Mutating an antibody Fv against bacterial acyl carrier protein

Target, acyl carrier protein: MIRKEVLNNINDIFNDIFNDESIVITEASSAKDIDEWDSLNNIQIVVAVEKKFKIRFKASEISGWNNVGEMCDSIETLLQQK

Starting Fv: VH: QVQLVQSGAEVKKPGSSVKVSCKASGGTLSNSVISWVRQAPGQGLEWMGWIVPLEERTNYAQKFQGRVIITADESSNTAYMELNSLKSEDTAVYYCAKAPLYYDSRGRLKAGSEFQIWGQGTMVTVSS VL: DIVLTQTPLSLPVSLGDQASISCRSSQSLLDNDGDNSLHWYLQKPGQSPKLLIYKASNRASGVPDRFSGSGSGTDFTLKISRVEAEDLGVYFCSQGVRIRNITFGAGTKLELK

A model of the two together, with the target as the first chain:
């Protein structure tokens, strides 16, 4: 799965969880930029991402992300390991 | 001042494909949502789909899902719409149109839906 | 799909008349930011559509102030205070509250009596 497809799927997940189709997610997007991205919604996002890509994140990965680009890095790494 | 210039008119046979180009000048596609909208002779406007070139993210109208492919090439500042398996009903003028990507008052990046700039249109005629 | 119903479909006028065009939506067009995602376009014969009004009431750049938009939720109106010859053509409304499925009204033809 190419990087752009990973990002597109993440954008769909954010749109669905936030119920707002107009929000655009880039690799630079972070919780500082998206008010709706709080600790509760972060759990929902992580669960949805794990389900979509059929992967499991380690807690250390989740806590280390500064932006969506780093989440994409973790996803791609885990997909290569399958 | 951004302008959208489309490729020229095409005459196609049923079952073939067409690829229409939409080149931006006076600005970049990277700050845009590019939609494709068609208009059959004497008819209204029909939205086909869009691309956000920054992400290469697309959405297609249900009617065209599986037949339309929308792409963008950042190096040439050009978006493309390819429509496959053409039928006589696909005879129409095809427009590209630009809507904004913008930051809202809360700092979120949002896709707008108002088509601020339209290409000149490309007539595609499908006849046997 | 969100259906936009425009009335009338044809509006014969004399130059200088006030004209009023309605667009009614099958669902509310109020977005999460409190904006009505309803837009108006004019298509003159042989030309591409041009944006007139965005988000129900905002005039696009270069649009004369004789054009005004109003309404909220499901019921929207475009008014032209004094019709000029350059205003003749077909007016379309569109919605983008469902940005993954943009739809247009069928159009209203503004034409001379």
């Amino acid at each position: 799965m190419i990087r752009k497809e990973v990002l597109n799927n993440i954008n769909d997940i954010f749109n669905d969880i936030f119920n707002d189709e107009s929000i655009v997610i880039t690799e630079a997007s972070s919780a500082k930029d998206i008010d709706e991205w709080d600790s509760l919604n972060n759990i929902q996002i992580v669960v949805a991402v794990e389900k979509k890509f059929k992967i499991r994140f380690k807690a250390s990965e989740i806590s280390g992300w500064n932006n969506v680009g780093e989440m994409c890095d973790s996803i791609e790494t885990l997909l290569q390991q399958k | 001042q951004v302008q959208l210039v489309q490729s020229g008119a095409e005459v196609k046979k049923p079952g073939s494909s067409v690829k229409v180009s939409c080149k931006a000048s006076g600005g970049t596609l990277s700050n845009s949502v590019i939609s494709w909208v068609r208009q059959a002779p004497g008819q209204g406007l029909e939205w086909m789909g869009w691309i956000v070139p920054l992400e290469e993210r697309t959405n297609y109208a249900q009617k065209f899902q599986g037949r339309v492919i929308i792409t963008a090439d950042e190096s040439s500042n050009t978006a493309y719409m390819e429509l496959n398996s053409l039928k006589s009903e696909d005879t129409a003028v095809y427009y590209c149109a630009k809507a904004p990507l913008y930051y809202d008052s809360r700092g979120r990046l949002k896709a707008g839906s108002e088509f601020q700039i339209w290409g000149q249109g490309t007539m595609v005629t499908v006849s046997s | 799909d969100i259906v936009l119903t425009q009335t009338p479909l044809s509006l014969p006028v004399s130059l200088g008349d006030q004209a009023s065009i309605s667009c009614r939506s099958s669902q509310s067009l109020l977005d999460n930011d409190g904006d009505n995602s309803l837009h108006w376009y004019l298509q003159k014969p042989g030309q591409s559509p041009k944006l007139l009004i965005y988000k129900a009431s905002n005039r696009a750049s270069g649009v004369p102030d004789r054009f005004s938009g109003s309404g909220s939720g499901t019921d929207f109106t475009l008014k032209i205070s004094r019709v000029e010859a350059e205003d003749l053509g077909v007016y379309f409304c569109s919605q983008g509250v469902r940005i993954r499925n943009i739809t247009f009204g069928a159009g209203t033809k503004l034409e001379l009596k």

The site comprised a helix face from Lys4 to Asn15 and an acidic loop region from Asn19 to Glu36. CDR-H2 met the helix, CDR-H3 paired backbone to backbone with Ser22 and Val24, and CDR-L3 lay against Glu21. Antibody residues carry a VH or VL label and are numbered sequentially along each chain; unlabelled residues are the target's. All structures and binding outcomes here are predictions, with no experimental measurements behind them. Each design was built on and compared with the reference, the best design up to that point.

Design 1 combined VH L109I, VH K110F and VL I99K. VH Leu109 had paired with Val24, VH Lys110 had salt-bridged Asp20 and hydrogen-bonded Ser22, and VL Ile99 had rested on Glu21. Predicted binding was sharply reduced. The Fv could not be placed reliably, so no new contacts could be read, though removing a positive charge beside Asp20 was one plausible cost.

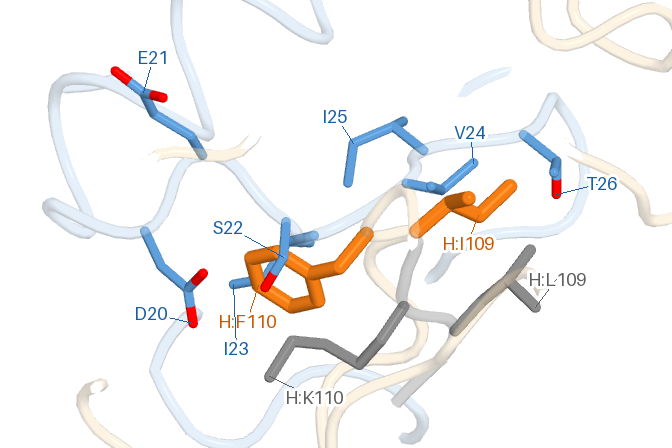
VH L109I and K110F overlaid on the reference pose near Asp20, Ser22 and Val24, with old side chains gray, new ones orange and target residues blue. Dashes in these pictures mark polar contacts in a single prediction; the text follows the consensus of the predictions, so the two can differ.

Design 2 made VL R100N, replacing an arginine that salt-bridged Asp12, hydrogen-bonded Asn15 and touched Glu21. Predicted binding was essentially unchanged, and the mutation was not kept. The asparagine retained only packing against Glu21. New contacts elsewhere, including VH Val52 against Val24 and a backbone bond from VH Arg106 to Asp35, may have offset the losses.

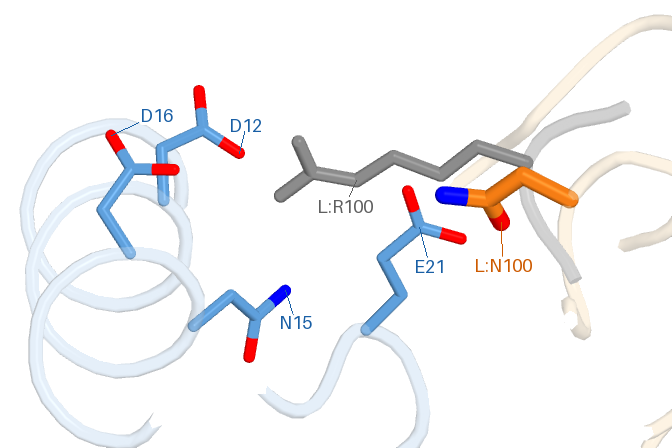
VL R100N with Asp12, Asn15 and Glu21.

Design 3 introduced VH A111M, where alanine had offered just a backbone hydrogen bond to Ser22. It outperformed the start by a wide margin in silico and became the reference. Methionine kept that bond and laid its side chain across Ser22 and Val24, probably burying nonpolar surface that a methyl group could not reach. VH Glu55 also gained a salt bridge to Lys4.

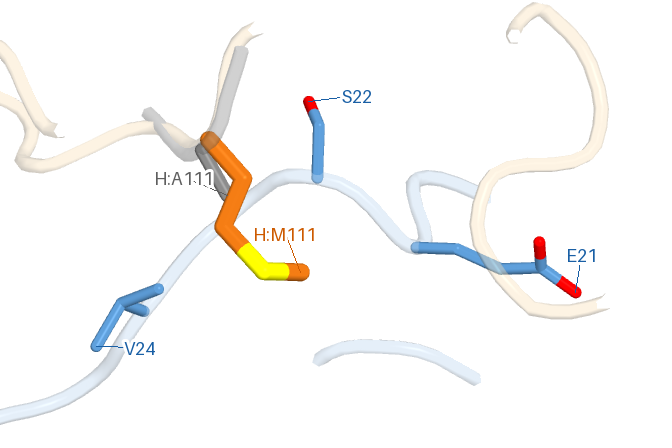
VH A111M beside Ser22 and Val24.

Design 4 brought together VH E55T, VH R57F and VL I99P. VH Glu55 had contacted Lys4, Asn8 and Thr26; VH Arg57 had lain on Asn8 and Asn11 while bonding to Asp12 and Asn15; VL Ile99 had made a backbone hydrogen bond to Glu21. Predicted binding improved, and all three were carried forward. Threonine settled against Leu7 and Thr26, phenylalanine covered Asn8 and Asn11, and proline touched Glu21 and Ser22, while VH Glu56 took over the Lys4 salt bridge. Closer helix packing or a stiffer CDR-L3 could have helped, but the effects were not separable.

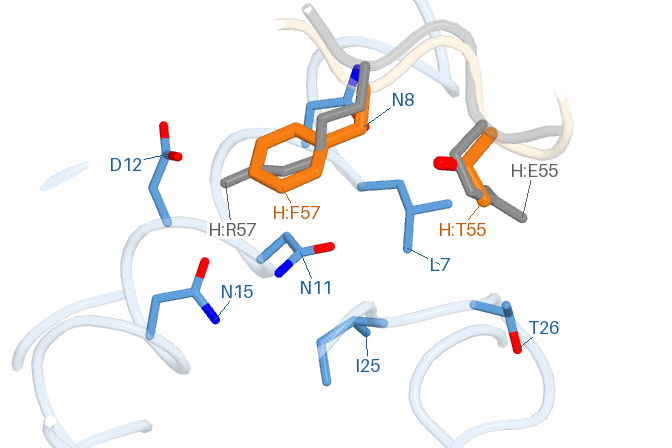
VH E55T and R57F with Leu7, Asn8, Asn11 and Thr26.

Design 5 carried VH F57W, VH L109D and VL P99T, at positions that had touched Asn8 and Asn11, Val24, and Glu21 and Ser22, respectively. By the model, it was much less likely to bind. Yet tryptophan reached further, hydrogen-bonding Asp12, threonine bonded to Glu21, and aspartate kept the backbone pairing. The cost of desolvating a carboxylate against Val24, on an already acidic surface, may have outweighed the added bonds.

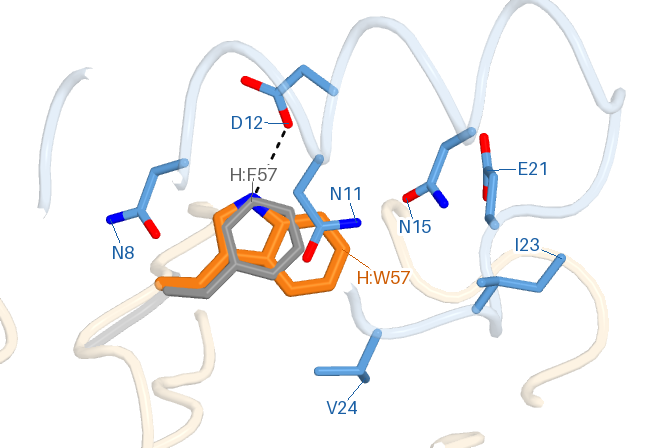
VH F57W among Asn8, Asn11, Asp12, Asn15 and Val24.

Design 6 altered CDR-H2 with VH V52N, L54F and T55F. The valine had sat against Val24, the leucine had grazed Thr26, and the threonine had met Leu7 and Thr26. This design underperformed badly in silico and yielded no trustworthy pose. Two added rings may have crowded the region around Thr26, or a polar amide may have suited Val24 poorly.

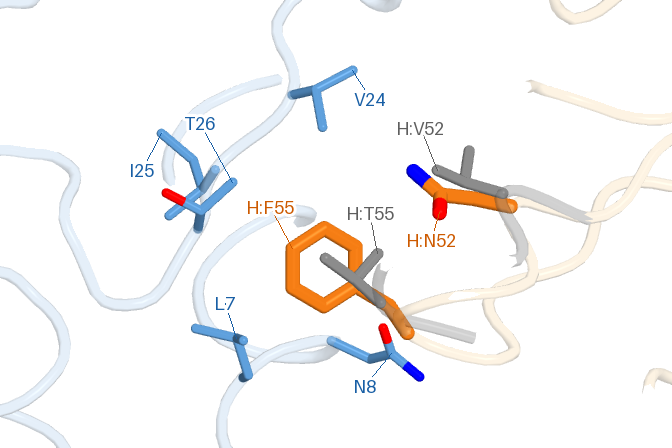
VH T55F and V52N near Leu7, Val24 and Thr26.

Design 7 made VH T55Q alone, exchanging the threonine that lay against Leu7 and Thr26. Predicted binding was reduced. Glutamine stayed on Thr26 and hydrogen-bonded the Ile25 backbone but lost Leu7, suggesting that threonine's compact nonpolar contact was worth more than a bond from a long, flexible side chain.

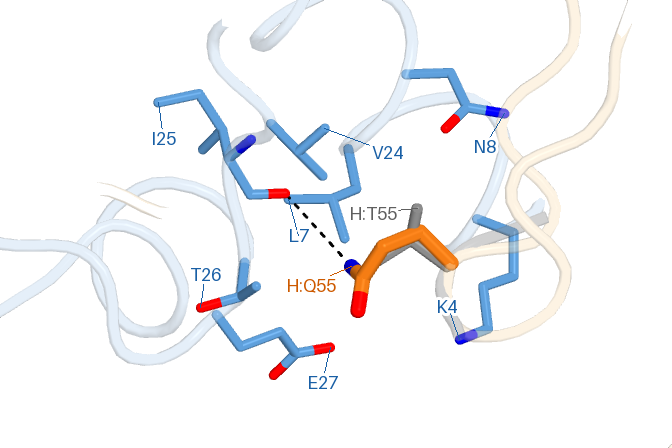
VH T55Q with Leu7, Ile25 and Thr26.

Design 8 changed CDR-H3 through VH R106K, R108I and K110R. The old residues had formed salt bridges with Asp35 and Glu36, with Glu36, and with Asp20, in that order. The model found it about as likely to bind as the reference, which stayed. VH Lys106 bridged only Glu36, VH Arg110 preserved the Asp20 and Ser22 bonds, and VH Ile108 nestled against Ile23 and Ile34. Hydrophobic packing apparently made up for the lost charge pairs.

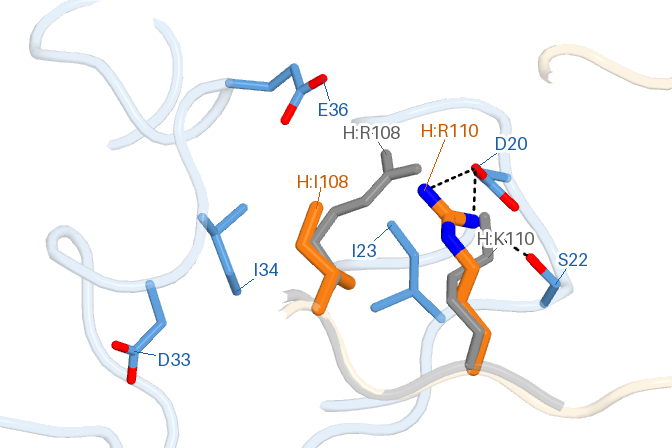
VH K110R and R108I with Asp20, Ile23, Ile34 and Glu36.

Design 9 combined VH F57H, VH L109Q and VL N32Y. The phenylalanine had covered Asn8 and Asn11, the leucine had lain on Val24, and the asparagine had bonded to the Asn19 backbone. A large reduction in predicted binding followed. Histidine added hydrogen bonds to Asn11 and Asp12, glutamine held the Val24 pairing, and tyrosine leaned on Asp20 without the Asn19 bond. VL Arg98 also lost a salt bridge to Glu21. As in design 5, a polar residue at VH 109 was a suspect, though not the only one.

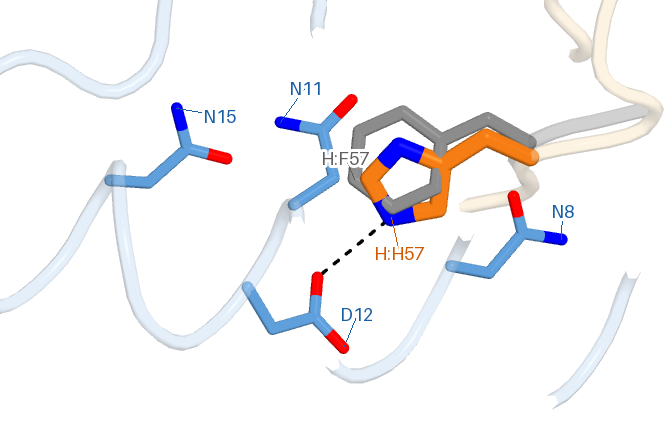
VH F57H facing Asn8, Asn11 and Asp12.

Design 10 made VL R100H, where arginine still engaged Asp12, Asn15 and Glu21. It heavily underperformed the reference in silico. Histidine, shorter and mostly neutral, kept only the Glu21 contacts. Losing Asp12 and Asn15 cannot be the whole explanation, since asparagine had lost them harmlessly in design 2. At that stage, however, VH Arg57 also paired with Asp12, so VL Arg100 may have mattered more once that second partner was gone.

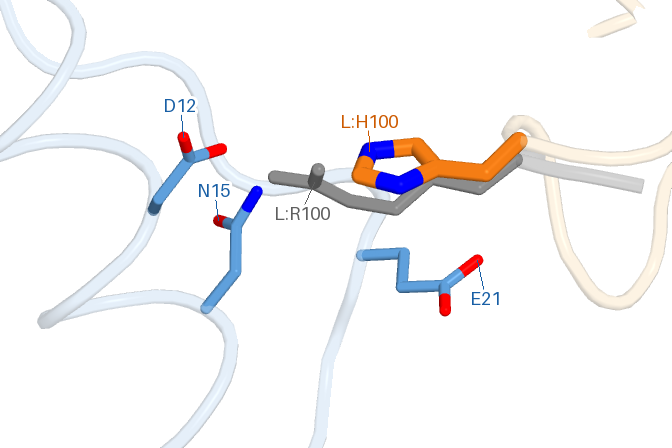
VL R100H near Asp12, Asn15 and Glu21.

Design 11 carried VH L54M, VH R108K and VL R100K. VH Leu54 had only brushed Thr26, VH Arg108 had paired with Glu36, and VL Arg100 had linked Asp12, Asn15 and Glu21. By the model it was more likely to bind, and it became the reference. Methionine remained peripheral. Both lysines kept their salt bridges and added packing, VH Lys108 against Ile23 and Ile34, and VL Lys100 against Asn15. Keeping the charge with a closer fit was a likely benefit, although no mutation was tested alone.

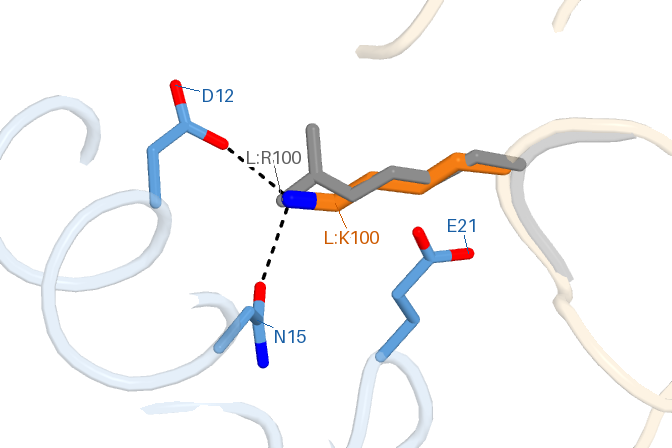
VL R100K alongside Asp12, Asn15 and Glu21.

Design 12 introduced VH G107I, VL R98K and VL K100L. The glycine had skimmed Asp33, the arginine had salt-bridged Glu21, and the lysine had bonded to Asp12 and Asn15. Predicted binding fell steeply, and no dependable complex emerged. Leucine could not pair with Asp12, and replacing glycine may have strained CDR-H3, but neither idea could be checked against contacts.

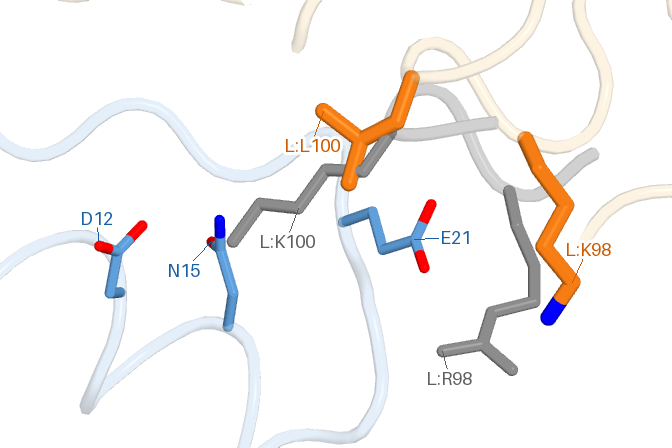
VL K100L and R98K with Asp12, Asn15 and Glu21.

Design 13 made VH T55E, F57T and K108I. The threonine had touched Leu7, the phenylalanine Asn8, Asn11 and Asp12, and the lysine Ile23, Ile34 and Glu36. The model rated it far less likely to bind. Glutamate reached Leu7 and Thr26 but sat close to the like-charged Glu27. VH Thr57 contacted Leu7 and Asn8, isoleucine gave up Glu36, and VH Glu56 lost its bonds to Lys4 and Asn8. Since VH Ile108 had been tolerated in design 8, the CDR-H2 changes seemed the likelier cause.

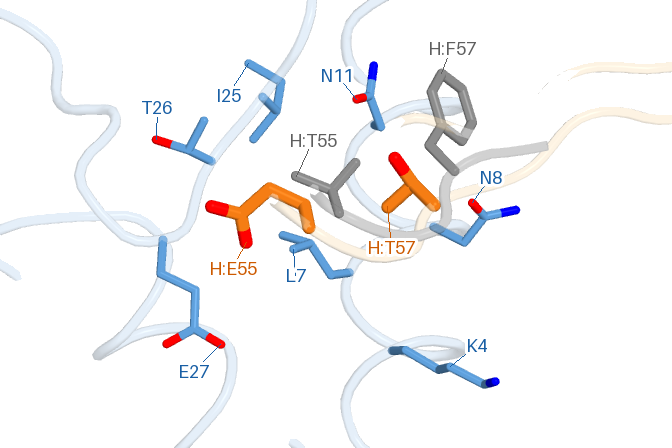
VH T55E and F57T with Leu7, Asn8, Thr26 and Glu27.

Design 14 combined VH V52L, VL R98Q and VL P99V. The valine had contacted Val24, the arginine had paired with Glu21, and the proline had rested on Glu21 and Ser22. In silico, it underperformed by a large margin. The new leucine and valine kept their predecessors' partners, whereas glutamine hardly reached Glu21. That missing salt bridge was the most visible explanation, with a looser CDR-L3 also possible.

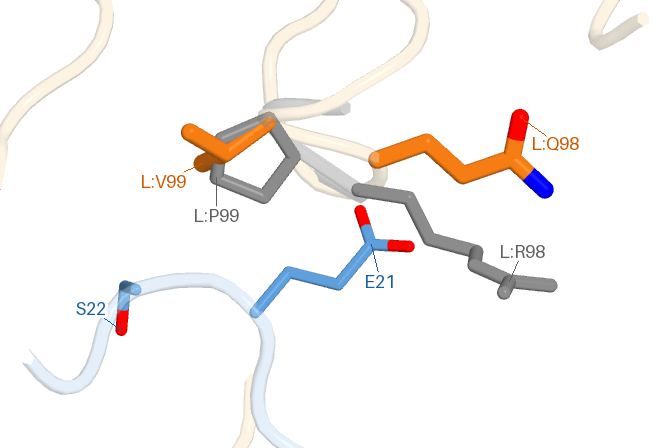
VL P99V and R98Q beside Glu21 and Ser22.

Design 15 made VL P99D alone, replacing the proline against Glu21 and Ser22. Predicted binding was greatly reduced, and the model settled on no convincing pose. A carboxylate here would probably repel Glu21, besides giving up proline's restraint on the loop.

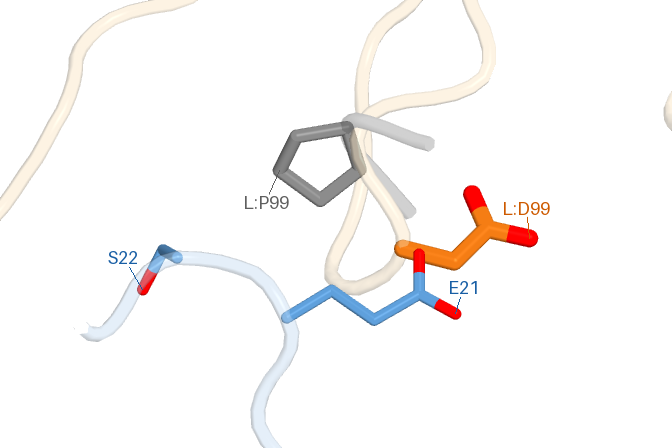
VL P99D overlaid on the reference pose beside Glu21 and Ser22.

Design 16 carried VH F57L, T58N and L101V. The phenylalanine had spanned Asn8, Asn11 and Asp12, the threonine had just reached Asn8, and the leucine had pressed on Val24. The result was much less likely to bind, by the model. VH Leu57 kept Asn8 and Asn11 but not Asp12, the other two new residues made no consistent contact, and VH Val52 also left Val24. Thinning the hydrophobic cover over Val24 plausibly contributed.

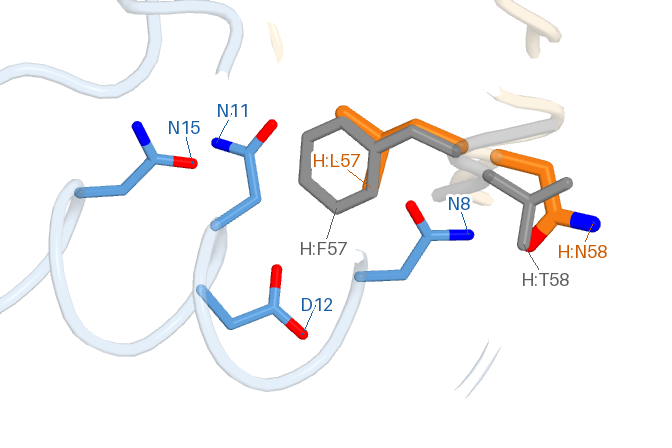
VH F57L and T58N near Asn8, Asn11 and Asp12.

The best overall was design 11, with predicted binding greatly improved over the start and a confidently modelled interface. It carried VH L54M, E55T, R57F, R108K and A111M, plus VL I99P and R100K.

Final Fv: VH: QVQLVQSGAEVKKPGSSVKVSCKASGGTLSNSVISWVRQAPGQGLEWMGWIVPMTEFTNYAQKFQGRVIITADESSNTAYMELNSLKSEDTAVYYCAKAPLYYDSRGKLKMGSEFQIWGQGTMVTVSS VL: DIVLTQTPLSLPVSLGDQASISCRSSQSLLDNDGDNSLHWYLQKPGQSPKLLIYKASNRASGVPDRFSGSGSGTDFTLKISRVEAEDLGVYFCSQGVRPKNITFGAGTKLELK

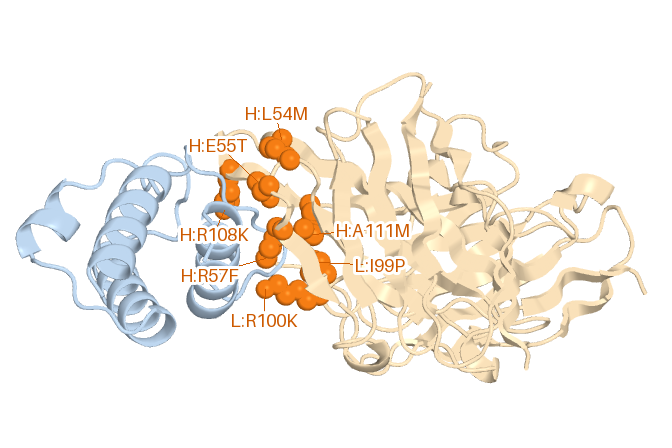
The whole final complex, with the target pale blue, the binder pale orange and side chains that differ from the start as orange spheres.

The predictions favored a hydrophobic cluster around Val24, formed by VH Val52, Leu101, Leu109 and Met111, with the last two also pairing with the target backbone. Methionine at VH 111 was the one gain traceable to a single mutation. Along the helix, they favored a compact threonine at VH 55 against Leu7 and phenylalanine at VH 57 over Asn8 and Asn11, with VH Glu56 facing Lys4.

Around that center, the model preferred positive side chains opposite the target's acids: VH 106 at Asp35, VH 110 at Asp20, VL 98 at Glu21 and VL 100 at Asp12, the last especially once VH 57 was neutral. Lysine at VH 108 supplied both a charge for Glu36 and packing against Ile23 and Ile34, and proline suited VL 99. The clearest things to avoid were aspartate at VL 99, histidine at VL 100 and glutamine at VH 55. Combined mutations also argued, less directly, against polar or shortened side chains around Val24 and an acid near Glu27, and added hydrogen bonds were by themselves a poor guide to predicted binding.